Researcher: The target is the heterocyst frequency control protein PatD, from Cyanophyceae.

Target sequence: MDQILAVSNDTELALKSKAMALQQFFREQILSLQLDELAPAVQHWVQSYHVEIDKQLRLLAMDIMFLQAARQSVTAEQRRQQIRDRLTTLQRYCDGLLGE

Starting minibinder sequence: SPTIKKILLNVKIKKDMFFIAATIVELRAQYAKLRKLQAALRKAPPGSKKAKKLKKQIAAVKAKIRDLYRQQAVGQARKAGVENELARSQ

Backbone model:
């Protein structure tokens, strides 16, 4: 499993890169949507969803920075748990908008 | 509505991106666990009960890593499918 050690270093870089891609994708999608076509109540609900997702993505970026700075295994695991919980919350927000 | 369909497809893409990110976080956790177990195994007396237990734990972590890569591949394929649907919609 010599590739596991090399992939471990790559997974740290990949996590940061993925978080940046998520933020960019989210902002580009907000700017590209024409919400004016939607009924006011639906428009409000979609906008509220996007505001909350944007907030959580900024917090996720901070969580990842704190994970990268962690020097003790207990602190690193706490940061990983926080990131897991936030990603679960983000997925549940998506399910809510999808009507699930 | 074409706008609502586009919104829903974009939400599906975001959900898949969050799922993929979660597999990366868990992979990082499993690699950290693997490194600790391998270091402990190097210190254990060969053939000891402790060494046998550590070998079983290492095998379980390696199996979890393989499963996480499988999950990540599934998430990436699902995301690509939604992206194709979005491209075809407009």

Modeller: All structures and binding changes here are computed predictions for each variant, not measurements.

Researcher: The first step is binder Ile7 to Tyr, in helix 1, where the isoleucine rests against target Leu33. Does it weaken or strengthen the binder's grip?

Modeller: It greatly strengthens the predicted grip. Tyr7 keeps target Leu33, adds Ile30, Leu35 and His50, and hydrogen bonds to that histidine. The ring probably fills a hydrophobic patch while its hydroxyl finds a polar partner. This variant becomes the parent sequence, the best so far and the base for further replacements.

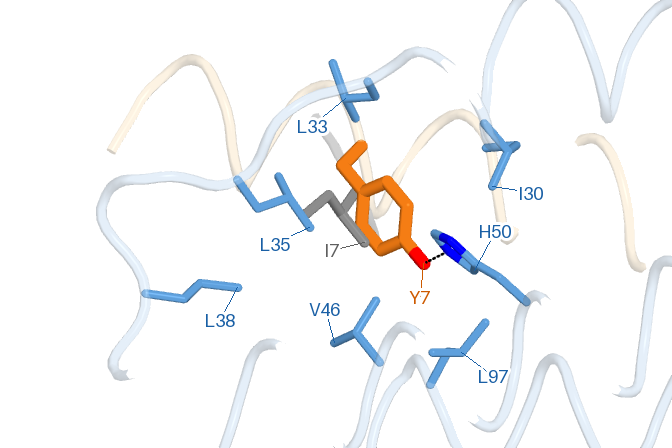
Ile7 to Tyr, with the old side chain gray, the new one orange, and target residues including Ile30, Leu33, Leu35 and His50 blue. Dashes in these pictures mark polar contacts in a single prediction; the text goes by what most predictions agree on, which may be fewer bonds.

Researcher: Binder Tyr7 now touches target Ile30, Leu33, Leu35 and His50. After Tyr7 to Leu, does the design bind more or less avidly?

Modeller: Less avidly, the prediction suggests, so Tyr7 stays. Leu7 touches target Leu33 and Val46 but loses the other partners, including the hydrogen bond to His50. Hydrophobic character alone seems a poor substitute for tyrosine's reach and hydroxyl.

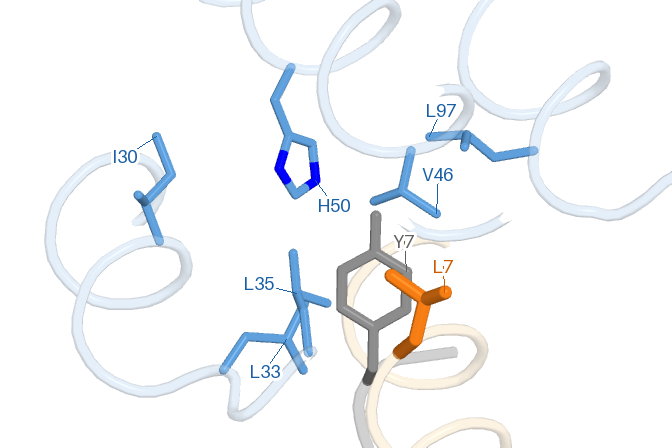
Tyr7 to Leu, with target Ile30, Leu33, Leu35, Val46 and His50.

Researcher: Binder Met17, in helix 1, lies against target Leu22. Briefly, what does Met17 to Arg do to binding?

Modeller: It severely impairs predicted binding, and Met17 is kept. The variant has no reliable placement on the target, so its contacts are unknown. A likely cause is the cost of pressing a charged group against a nonpolar surface.

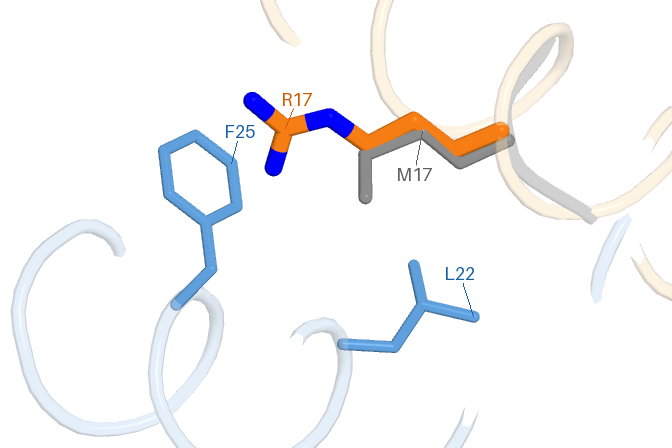
Met17 to Arg, laid onto the parent's pose beside target Leu22 and Phe25.

Researcher: Further along helix 1, binder Ala32 only grazes target Arg80. Explain what Ala32 to Glu does to binding.

Modeller: It leaves computed binding about the same, and the parent sequence stands. Glu32 also just brushes target Arg80. Opposite charges can attract, but being nearby does not produce a salt bridge here.

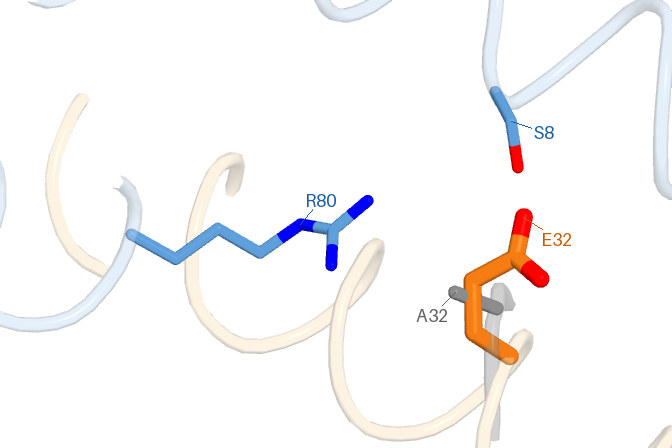
Ala32 to Glu, with target Ser8 and Arg80.

Researcher: Binder Glu26, in helix 1, forms a salt bridge with target Arg84. In the model, does Glu26 to Asp tighten or loosen the complex?

Modeller: Neither; the modelled complex is about as tight. Asp26 keeps the salt bridge and rests against target Arg84, so either length of acidic side chain appears to serve. The parent sequence retains Glu26.

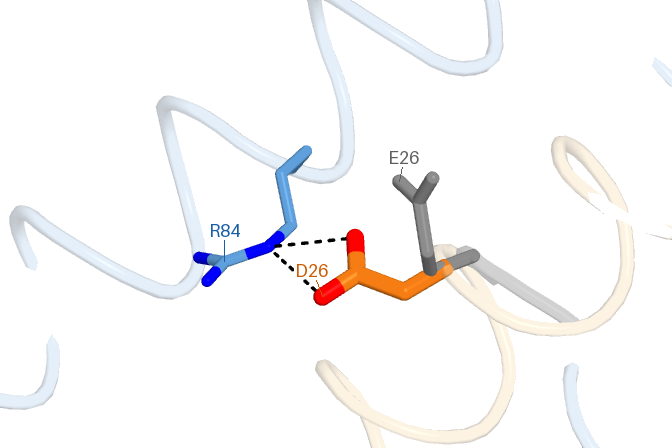
Glu26 to Asp, with target Arg84.

Researcher: In helix 2, binder Tyr69 contacts the target's Ile4. Does Tyr69 to His weaken or strengthen the grip?

Modeller: The predicted grip is essentially unchanged, and the replacement is not carried forward. His69 makes no lasting contact with the target, which suggests that the tyrosine's contact contributes little.

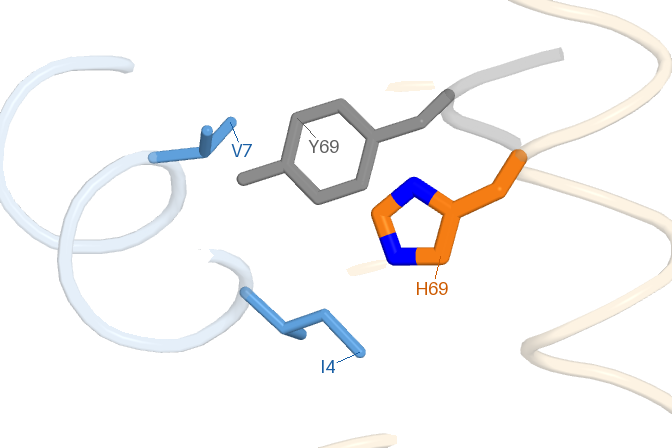
Tyr69 to His, with target Ile4 and Val7.

Researcher: Binder Arg35, in helix 1, has a glancing contact with target Ser8. After Arg35 to Ile, is binding more or less avid?

Modeller: Apparently neither; predicted binding looks unchanged. Ile35 settles against target Leu5, but this hydrophobic contact may be too peripheral to matter. Arg35 stays.

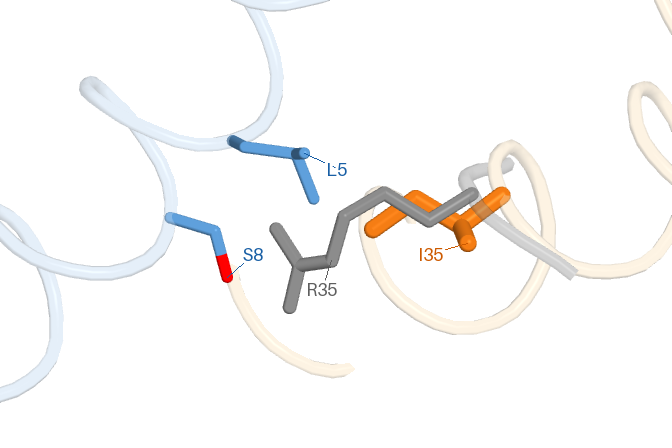
Arg35 to Ile, with target Leu5 and Ser8.

Researcher: Binder Leu8, in helix 1, leans on target Leu98. In brief, how does Leu8 to Tyr affect binding?

Modeller: No appreciable effect is predicted, so Leu8 remains. Tyr8 leans on the same target leucine. The larger ring finds no new partner, which probably explains why it brings no benefit.

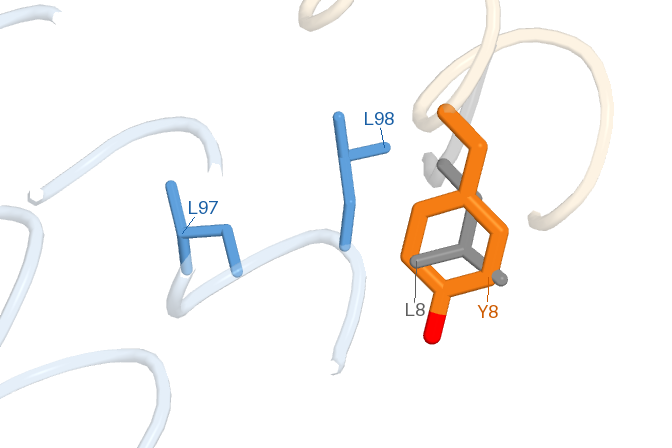
Leu8 to Tyr, with target Leu97 and Leu98.

Researcher: The binder's own Ile4, early in helix 1, touches target Glu37 and Leu38. Explain what Ile4 to Val does.

Modeller: It leaves modelled binding much as it is. The shorter Val4 holds on to target Glu37 and loses Leu38, so that contact seems dispensable. The parent sequence keeps Ile4.

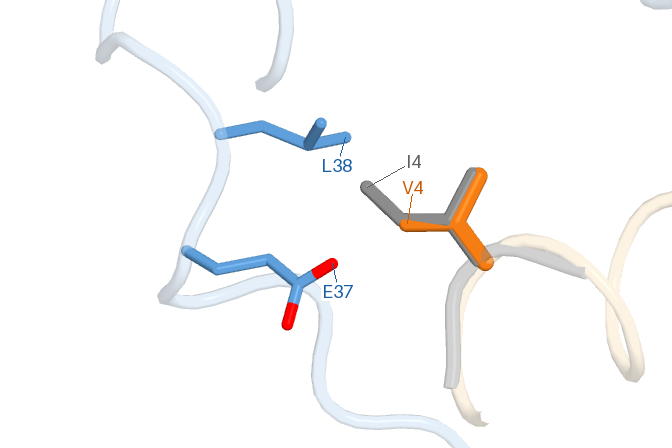
Binder Ile4 to Val, with target Glu37 and Leu38.

Researcher: Binder Val11, in helix 1, sits against target Cys94, Leu97 and Leu98. Does Val11 to Phe tighten or loosen the modelled complex?

Modeller: It loosens the modelled complex considerably, and Val11 stays. Phe11 keeps target Cys94 and Leu97, loses Leu98, and reaches Phe26 and Ile53. Those contacts alone do not explain the drop. The ring may be too bulky for a space that suits valine.

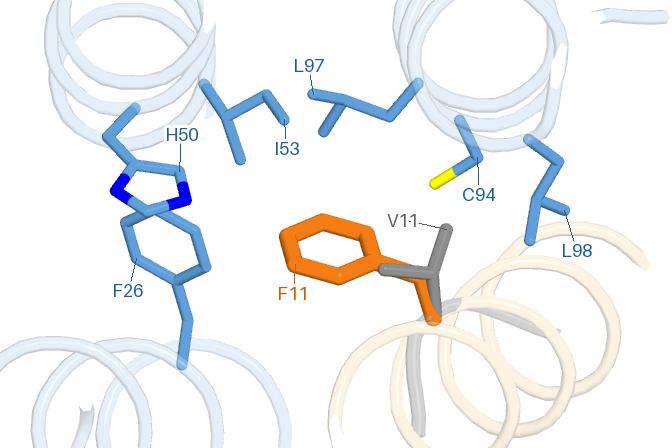
Val11 to Phe, with target Phe26, Ile53, Cys94, Leu97 and Leu98.

Researcher: Binder Phe18, in helix 1, nestles among target Leu22, Leu57, Leu87, Leu90, Gln91 and Cys94. Does Phe18 to Arg weaken or strengthen the grip?

Modeller: It sharply weakens the predicted grip, and no trustworthy bound arrangement emerges. Arginine would probably have to shed its surrounding water in a leucine-rich pocket that offers its charge little in return. Phe18 is retained.

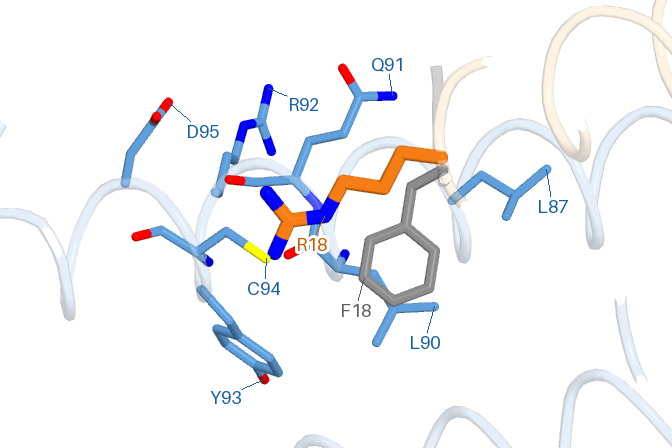
Phe18 to Arg, laid onto the parent's pose near target Leu87, Leu90, Gln91 and Cys94.

Researcher: This step returns to binder Tyr7, which lies against target Ile30, Leu33 and Leu35 and hydrogen bonds to His50. After Tyr7 to Arg, does the design bind more or less avidly?

Modeller: Far less avidly, by the prediction, so Tyr7 stays. Arg7 touches target Leu33 and hydrogen bonds to the backbone of Gln34, but gives up Ile30, Leu35 and His50. A long, flexible, charged side chain apparently cannot reproduce the ring's fit, even with a hydrogen bond of its own.

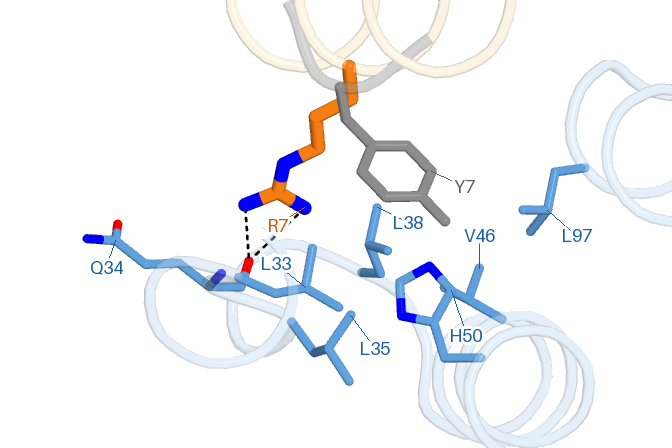
Tyr7 to Arg, with target Leu33, Gln34, Leu35 and His50.

Researcher: Binder Lys36, in helix 1, just skims target Ser73. Briefly, what does Lys36 to Gly mean for binding?

Modeller: Essentially no effect in the prediction. Gly36 has no persistent target contact, so the lysine side chain probably adds little to the interface. The parent sequence is unchanged.

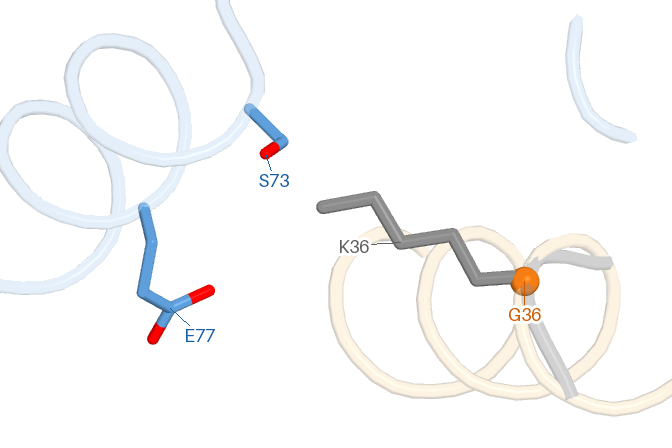
Lys36 to Gly, with target Ser73 and Glu77.

Researcher: Binder Val11 still contacts target Cys94, Leu97 and Leu98. Explain what Val11 to Asp does to binding.

Modeller: It greatly impairs predicted binding, and the binder cannot be placed with confidence. Aspartate is close to valine in size, so burying its charge is the likely problem. Taken with the phenylalanine result, this suggests that the position needs a side chain both compact and nonpolar. Val11 remains.

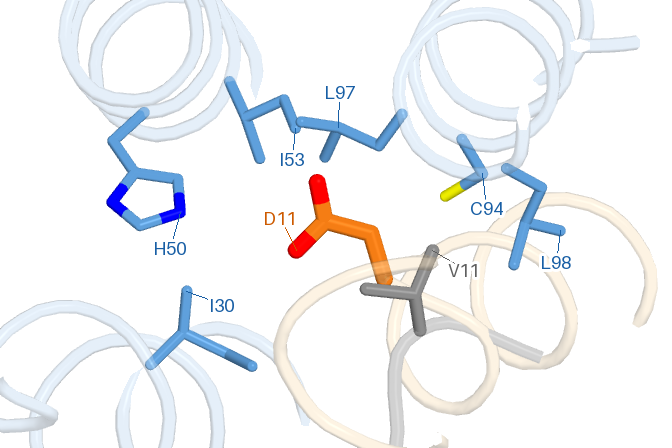
Val11 to Asp, laid onto the parent's pose near target Cys94, Leu97 and Leu98.

Researcher: Binder Phe18 occupies the pocket of target Leu22, Leu57, Leu87, Leu90, Gln91 and Cys94. In the model, does Phe18 to Leu tighten or loosen the complex?

Modeller: Neither; the modelled complex holds about as well. Leu18 keeps target Leu22, Leu90 and Gln91, though it no longer reaches the rest. Since leucine is tolerated and arginine is not, hydrophobicity seems to matter more here than an aromatic ring. The parent sequence keeps Phe18.

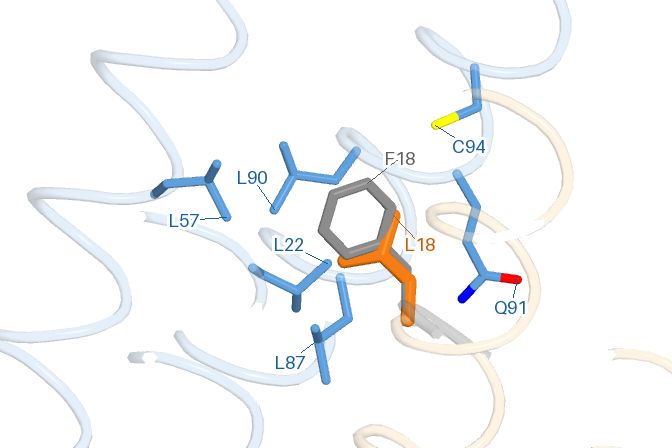
Phe18 to Leu, with target Leu22, Leu57, Leu87, Leu90, Gln91 and Cys94.

Researcher: Binder Ile65, in helix 2, has no consistent contact with the target. Does Ile65 to Met weaken or strengthen the grip?

Modeller: Neither, as the computed grip hardly moves, and Ile65 stays. Met65 reaches the target's Ile4, and binder Tyr69 picks up target Val7. As with Tyr69 to His, contacts between helix 2 and this end of the target appear to count for little.

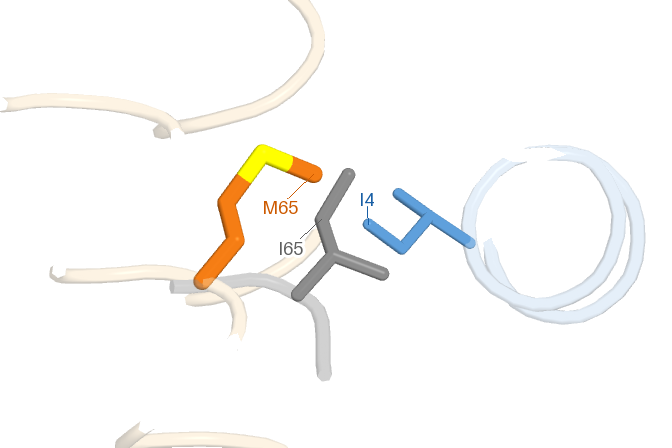
Ile65 to Met, with target Ile4.

Researcher: Binder Lys14, in helix 1, lies along target Phe25, Phe26 and Ile30. After Lys14 to Leu, is binding more or less avid?

Modeller: More avid, the prediction suggests, and this variant becomes the parent sequence. Leu14 keeps target Phe25 and Ile30 and trades Phe26 for Cys94, while binder Met17 gains a contact with target Ala21. Leucine probably suits these nonpolar neighbours because it covers them without bringing a charge along.

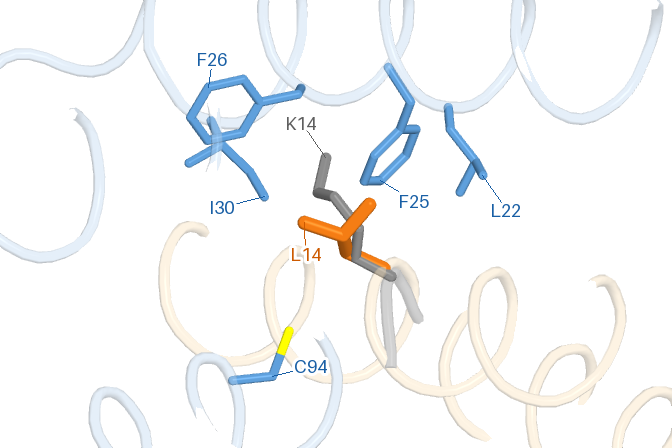
Lys14 to Leu, with target Phe25, Phe26, Ile30 and Cys94.

Researcher: Which design ranks best overall?

Modeller: The one carrying Ile7 to Tyr and Lys14 to Leu. It is predicted to bind far better than the starting design, and its interface is modelled with confidence.

Final sequence: SPTIKKYLLNVKILKDMFFIAATIVELRAQYAKLRKLQAALRKAPPGSKKAKKLKKQIAAVKAKIRDLYRQQAVGQARKAGVENELARSQ

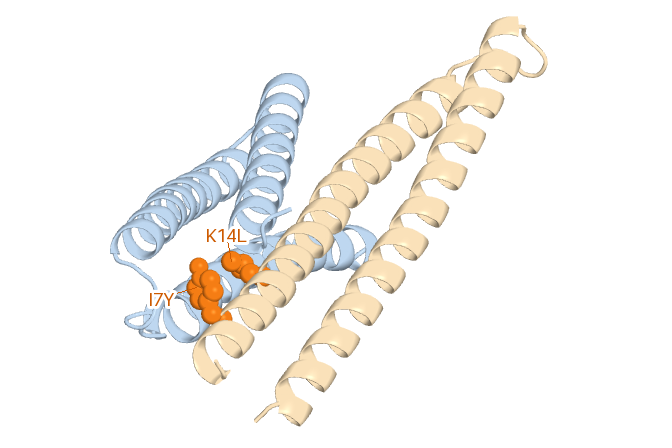
The whole final complex, with the target pale blue, the binder pale orange, and the changed side chains, Tyr7 and Leu14, as orange spheres.

Researcher: What does this target want from a binder?

Modeller: The predictions favor a largely hydrophobic stripe along helix 1, carried by binder positions 7, 11, 14, 17 and 18. At 7 they favor tyrosine over isoleucine, leucine or arginine, probably because it both covers target Ile30, Leu33 and Leu35 and hydrogen bonds to His50. At 11 they favor a compact nonpolar residue, valine, against target Cys94, Leu97 and Leu98. Leucine is preferred to lysine at 14, and methionine to arginine at 17, while either phenylalanine or leucine serves in the pocket around 18.

Outside that stripe, the predictions are more forgiving. Either acidic residue at binder position 26 pairs with target Arg84, and the replacements at 4, 8, 32, 35, 36, 65 and 69 make little difference, even when they add a contact. What the predictions argue against is charge at the stripe's five key positions, a bulky ring at 11, and giving up the tyrosine at 7.